Side-chain preferences of a minibinder against an Aeromonas DUF4406 protein

The target was a DUF4406 domain-containing protein from Aeromonas, possibly a single domain of it, with this sequence: MTVKPKELNEQWLIDLTGVKVYIAGPMTGLPMLNRPAFFAAEAYLQAQGAVVMNRAILPDGFSHDAYMRIAIPMMMECEAVAFLPGWQQSKGARQEFTRAHAYGLELLQLEVEEVVGELWVKRHLPLVV

The site combined a helical surface (Trp87, Gln88 and residues from Arg94 to Tyr103) with loop residues around Pro85 and Gly86 and the chain's end at Val128 and Val129.

The starting binder was a helical, 75-residue design: SEEERRIEALVRRVKEEGRAEFEEEKRKMRAEGGSEEAVRLAGKAALVMKAYDILGETYSRKEAQEIANRLAKRL

A model of the two together, with the target as the first chain:
Amino acid sequence: MTVKPKELNEQWLIDLTGVKVYIAGPMTGLPMLNRPAFFAAEAYLQAQGAVVMNRAILPDGFSHDAYMRIAIPMMMECEAVAFLPGWQQSKGARQEFTRAHAYGLELLQLEVEEVVGELWVKRHLPLVV
Amino acid sequence: SEEERRIEALVRRVKEEGRAEFEEEKRKMRAEGGSEEAVRLAGKAALVMKAYDILGETYSRKEAQEIANRLAKRL
Repeated sequence: MTVKPKELNEQWLIDLTGVKVYIAGPMTGLPMLNRPAFFAAEAYLQAQGAVVMNRAILPDGFSHDAYMRIAIPMMMECEAVAFLPGWQQSKGARQEFTRAHAYGLELLQLEVEEVVGELWVKRHLPLVV
Repeated sequence: SEEERRIEALVRRVKEEGRAEFEEEKRKMRAEGGSEEAVRLAGKAALVMKAYDILGETYSRKEAQEIANRLAKRL
């Protein structure tokens, strides 16, 4: 589904009901490999009605190349990719961006905030390319 | 206008500094059998990534995304 931000009074809302969404974002070098943010994103997207593909379920301990060989097929089963903040500086997320863009998947930016020590996704917006 | 000139200068810089990455991503997409459209879009993605590298030197993450969105239409 494509949502165009044409109307001045309309919020940038994309209906994710039934949409298969892959979560992308930085992991390496972050506390707990940023898994709390990935699972917060999953919970949010599921609440929006999406079918979520979350790479954060994969076990630790494999090479970068191994993760990418697994993650790209996971992503390619989806219709959209939701990017966590900081993805622009993540080697893996940049590779996912390139492939998702090349193959026409819908690209979304997640906005995240921390409330009382817990991470929450505020909303999802179209990522303009 | 001055703003348009700044955007044009950034576009030129991105294309110049990102040439190697642009060609490499296109080569990789061709090698895996991507369509000509997929090859073109992979090259564009490389330039968008270069734009974020350049903008990250000066701007916050949010500001860089806003500027990169404006640049992307010209890349």

All structures and binding effects described here were computed, and none was measured. Each variant was built on the best design so far and compared with it.

The first variant carried p.Arg61Glu in the binder's third helix, where arginine had rested against target Gly86. This was predicted to boost binding greatly, and the replacement was kept. The glutamate lay against target Pro85 and Gln88 and hydrogen-bonded to the Gly86 backbone. A shorter side chain able to accept a hydrogen bond probably suited this loop better than arginine did.

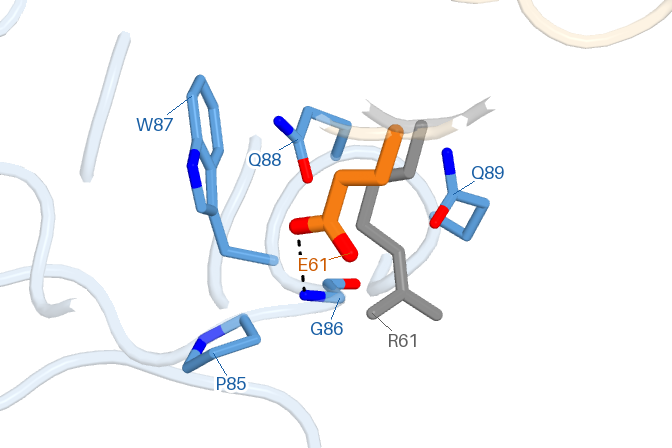
Binder p.Arg61Glu, with the old side chain in gray, the new one in orange and target Pro85 through Gln89 in blue. Only one of the repeated predictions is pictured each time, with dashes for its possible hydrogen bonds; the description keeps to bonds found in a majority of the models.

Next, p.Ser60Asp was paired with p.Glu61Pro. Binder Ser60, in a loop, had no stable partner, while Glu61 made the contacts just described. Predicted binding diminished, and the pair was dropped. Neither new residue held on to the target. Losing the glutamate's contacts was a likely cause, although the two replacements were not tested separately.

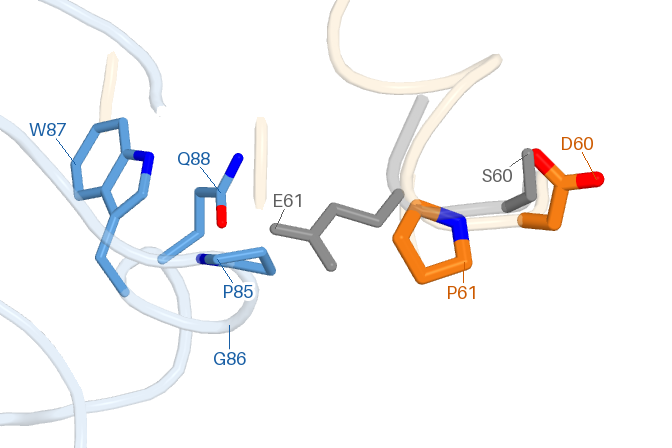
Binder p.Ser60Asp and p.Glu61Pro with target Pro85 through Gln88.

In the second helix, p.Asp53Gln replaced an aspartate that formed a salt bridge with target Arg94. The prediction was for greatly diminished binding, so aspartate stayed. Glutamine found no lasting contact, and binder Lys44 also lost its contact with target Val129. A neutral amide apparently could not stand in for a negative charge opposite this arginine.

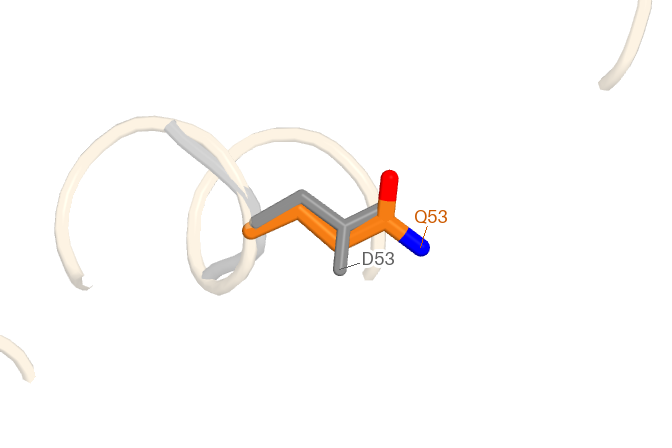
Binder p.Asp53Gln, with the old binder laid onto the new pose and no target residue near enough to be drawn.

The replacement p.Asn69Leu altered a third-helix residue that sat against target Val128. It was predicted to diminish binding and was set aside. Leucine touched the same valine, so the contacts did not explain the loss. A hydrophobic neighbor was no guarantee that a more hydrophobic side chain would help.

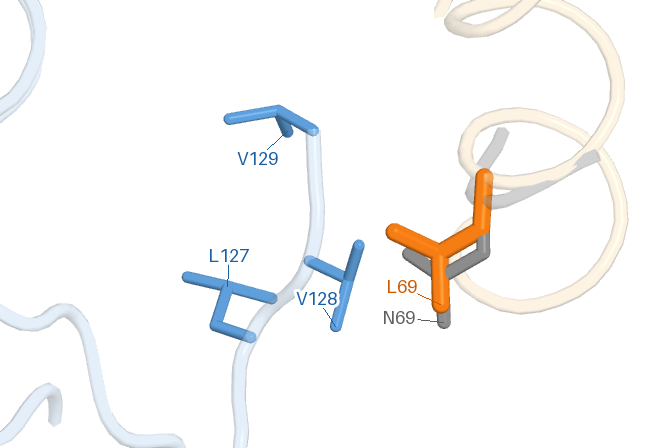
Binder p.Asn69Leu beside target Leu127, Val128 and Val129.

Two second-helix alanines changed together in p.Ala38Ser and p.Ala45Asn. Binder Ala38 had only grazed target Ala102, whereas Ala45 nestled against target Phe97, Thr98 and His101. Modelled binding diminished sharply, and neither change was retained. The binder could no longer be placed reliably on the target. Crowding by the larger, polar asparagine was plausible, but a contribution from the serine could not be excluded.

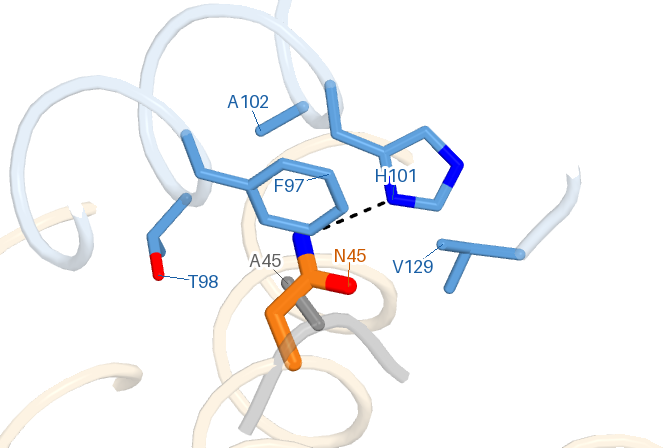
Binder p.Ala45Asn with target Phe97, Thr98, His101, Ala102 and Val129.

A single replacement, p.Ala45Trp, then changed the same alanine facing target Phe97, Thr98 and His101. This too was predicted to diminish binding greatly and was rejected. Again no dependable bound arrangement emerged. Tryptophan can stack well with aromatic neighbors, but here there was probably no room for it between the binder and target helices.

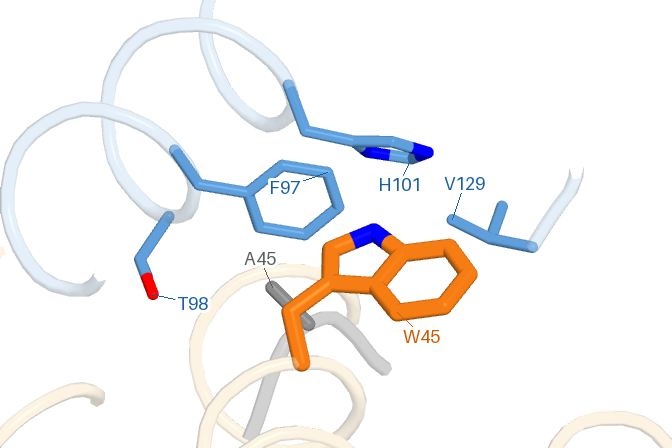
Binder p.Ala45Trp with target Phe97, Thr98, His101 and Val129.

About a turn earlier in that helix, p.Ala42Gly removed a methyl group that lightly brushed target Thr98 and Ala102. Computed binding diminished, so alanine remained. Glycine kept the same faint contacts, while binder Met29 gained one with target Ala102 and binder Ala38 one with target Tyr103. The contacts thus did not account for the loss, which may have reflected glycine's tendency to destabilize helices.

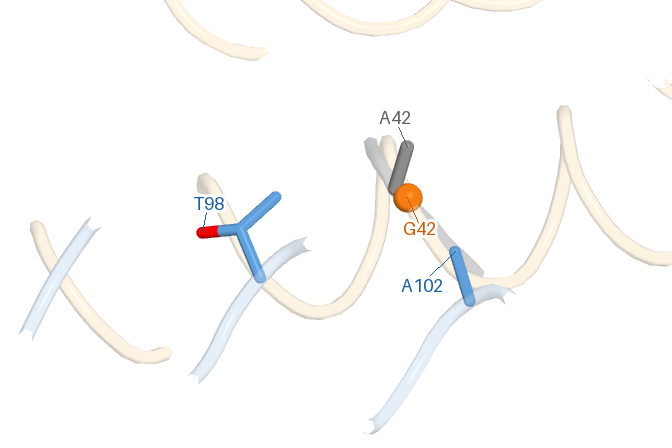
Binder p.Ala42Gly opposite target Thr98 and Ala102.

Its neighbor changed in p.Leu41Arg, where leucine had leaned on target His101 and Ala102. A boost in binding was predicted, and this became the best design so far. Arginine preserved both contacts and added hydrogen bonds to the side chain and backbone of His101, while binder Ala72 gained contact with target Val128. Its long hydrocarbon stem probably did leucine's job, leaving the polar tip free to bond.

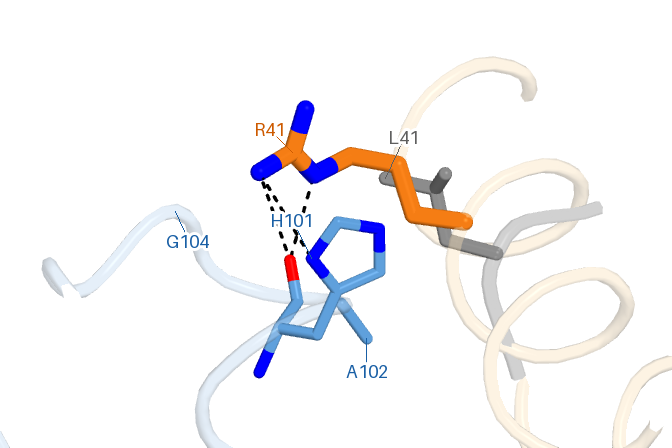
Binder p.Leu41Arg near target His101, Ala102 and Gly104.

Back in the third helix, p.Glu61Ile came with p.Asn69Met. The glutamate had engaged target Pro85, Gly86 and Gln88, and the asparagine target Val128. Predicted binding was essentially unchanged, and the pair was not adopted. Isoleucine touched only Gln88, and methionine stayed on Val128. Binder Gln65 gained hydrogen bonds to target Gln88 and Gln109, binder Lys62 was no longer near the like-charged target Arg123, and binder Ala72 left Val128. Gains and losses may have cancelled, or part of the earlier benefit at position 61 may have come simply from removing arginine.

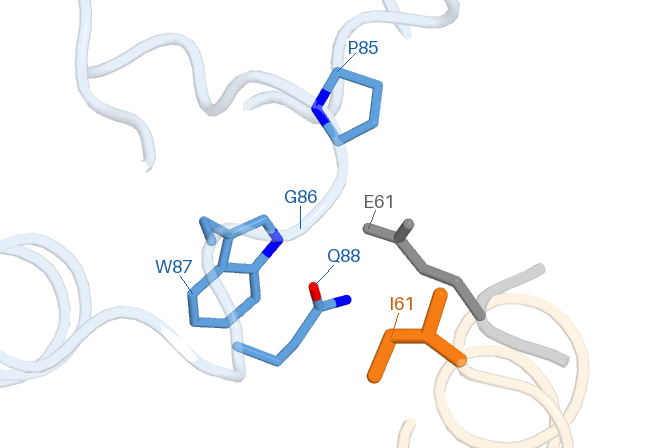
Binder p.Glu61Ile alongside target Pro85 through Gln88.

In the first helix, p.Met29Gln replaced a methionine lying against target Tyr103. It made little difference to computed binding, and methionine was kept. Glutamine skimmed target Arg99, Ala102 and Tyr103, and binder Glu32 lost its hydrogen bond to that tyrosine. Close packing at this edge of the site seemed to count for little.

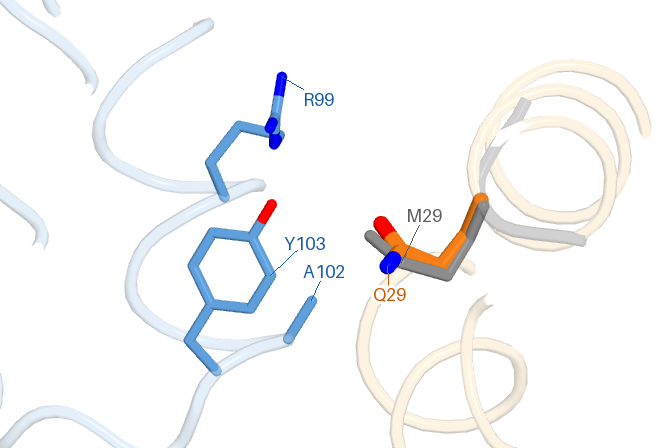
Binder p.Met29Gln with target Arg99, Ala102 and Tyr103.

Another methionine, in the second helix, contacted target Trp87, Arg94 and Phe97 and was changed by p.Met49Ser. This variant was predicted to diminish binding and went no further. Serine no longer reached Trp87 and made only glancing contact with Arg94, Phe97 and Thr98, while binder Gln65 came off target Leu127. A small polar residue probably left this largely aromatic patch poorly filled.

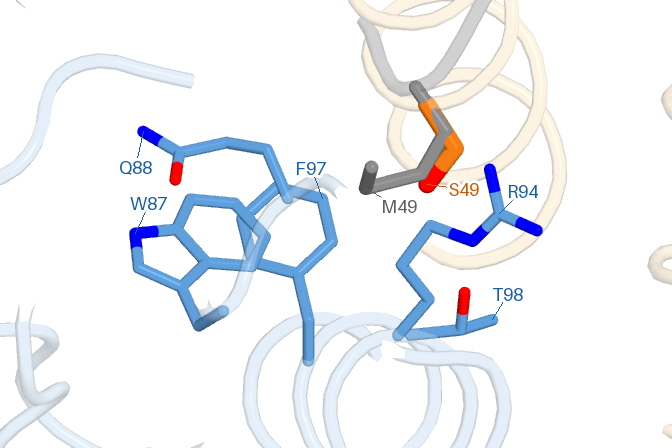
Binder p.Met49Ser with target Trp87, Gln88, Arg94, Phe97 and Thr98.

The first-helix replacement p.Glu32Asn exchanged a glutamate that formed a salt bridge with target Arg99 and a hydrogen bond with target Tyr103. Modelled binding held about steady, and glutamate stayed. The shorter, neutral asparagine scarcely reached either partner. This salt bridge appeared more dispensable than the one at binder Asp53, perhaps because water competes well for charges at an interface rim.

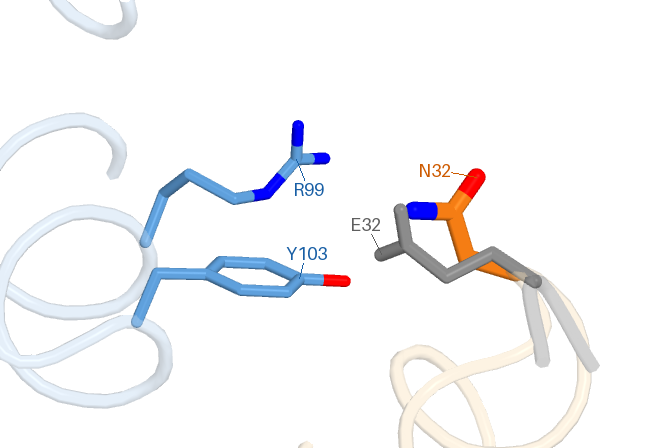
Binder p.Glu32Asn beside target Arg99 and Tyr103.

The next variant combined p.Met49Leu with p.Ala68Met. Binder Met49 had rested on target Trp87, Arg94 and Phe97, while Ala68, in the third helix, had no consistent contact. Together they were predicted to boost binding, and both were carried forward. Leucine kept the methionine's partners, and the new Met68 just reached target Val128. Binder Arg41 traded its hydrogen bond to the target His101 side chain for one made through its own backbone, and binder Lys44 shifted from target Val129 to His101. Binder Gln65 bonded to the Val128 backbone, and binder Lys62 was no longer close to target Arg123. The interface may have settled into a better fit, but neither replacement could be credited alone.

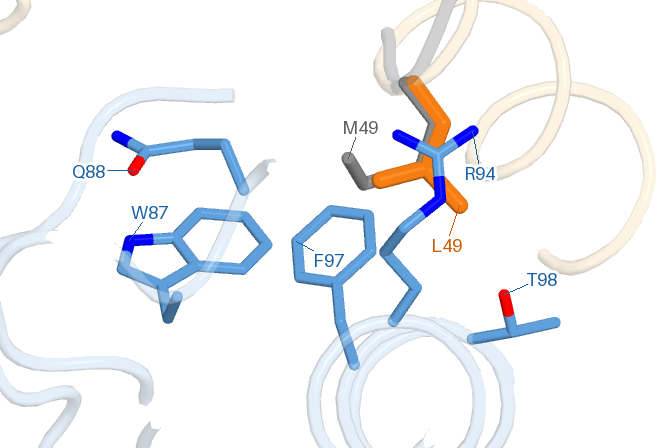
Binder p.Met49Leu with target Trp87, Gln88, Arg94, Phe97 and Thr98.

On this background, p.Arg41Leu restored the starting residue where arginine touched target His101 and Ala102 and hydrogen-bonded to the histidine. No real change in binding was predicted, so arginine remained. Leucine contacted both residues without the hydrogen bonds, and binder Ala38 settled against Ala102. Arginine's earlier advantage therefore seemed to depend on the surrounding sequence.

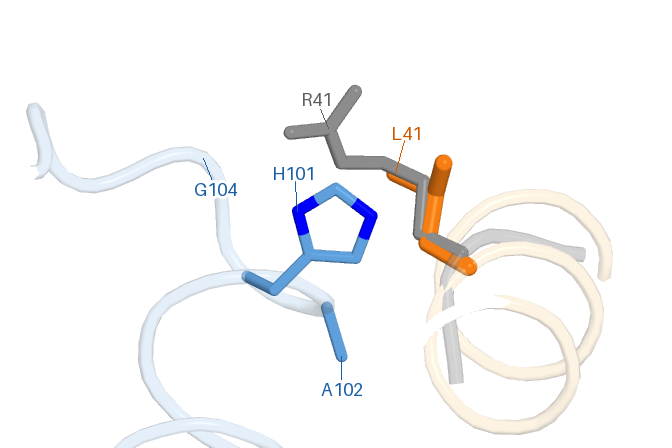
Binder p.Arg41Leu near target His101, Ala102 and Gly104.

Then p.Ala38Ser was combined with p.Leu49Asp in the second helix. The alanine had lightly touched target Ala102 and Tyr103, and the leucine had covered target Trp87, Arg94 and Phe97. Expected binding diminished greatly, and both were discarded. Serine grazed Ala102, while aspartate made a salt bridge and a backbone hydrogen bond to Arg94 but left both aromatic rings. Several nearby contacts rearranged, with binder Ala45 losing Phe97 and binder Glu61 losing a hydrogen bond to target Gln88. The new charge pair probably could not repay the lost hydrophobic packing, though the serine's share was unresolved.

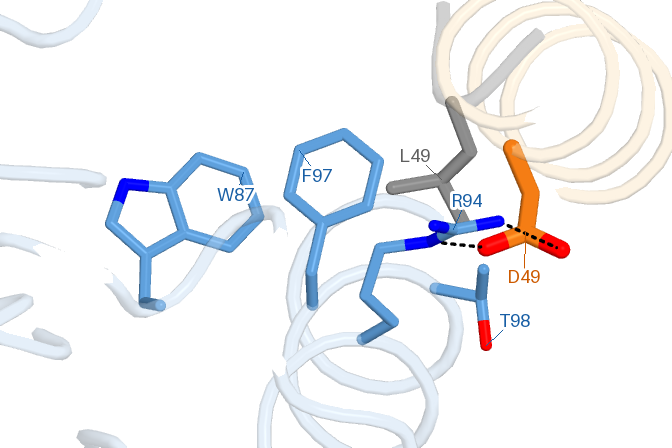
Binder p.Leu49Asp with target Trp87, Arg94, Phe97 and Thr98.

With p.Ala45Met, a long, flexible side chain replaced the alanine against target Phe97, Thr98 and His101. It was predicted to diminish binding severely and was not kept. Methionine touched the same residues, but binder Lys44 lost target His101 and binder Leu49 lost target Trp87. The extra bulk likely wedged the helices apart, consistent with the other larger residues tried here.

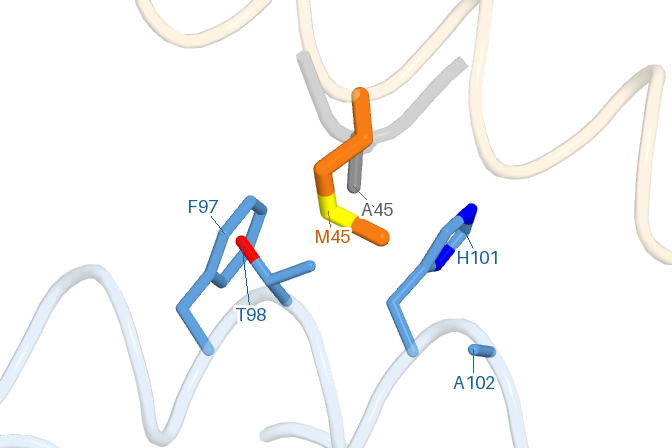
Binder p.Ala45Met with target Phe97, Thr98, His101 and Ala102.

The best design overall carried p.Leu41Arg, p.Met49Leu, p.Arg61Glu and p.Ala68Met. It had a confidently modelled interface and was predicted to bind far better than the start. Its sequence was: SEEERRIEALVRRVKEEGRAEFEEEKRKMRAEGGSEEAVRRAGKAALVLKAYDILGETYSEKEAQEIMNRLAKRL

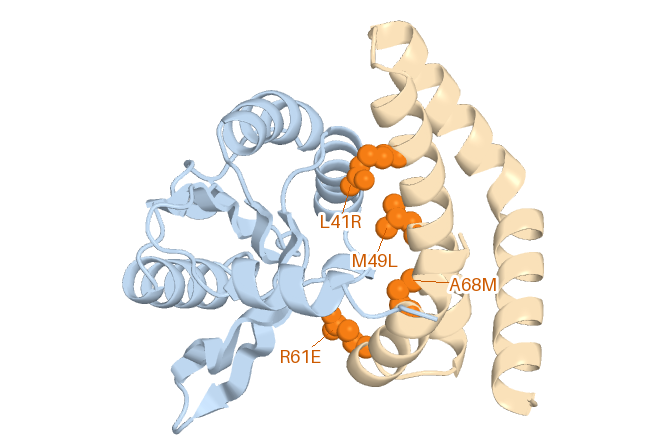
The final complex, with the target in pale blue, the binder in pale orange and side chains that differ from the start as orange spheres.

For this target, the predictions favored a second binder helix with a small alanine at 45 against target Phe97, Thr98 and His101, a hydrophobic leucine or methionine at 49 against target Trp87 and Phe97, and an aspartate at 53 paired with target Arg94. In the third helix they favored glutamate over arginine at 61 and asparagine over leucine at 69, with methionine at 68 supported only in company with Leu49. Binder position 41 accepted arginine or leucine, and 29 and 32 tolerated the amides tried. The predictions argued against bulk at 45, glycine at 42, serine at 49 and loss of the charge at 53, and, from paired replacements only, against aspartate at 49 and proline at 61.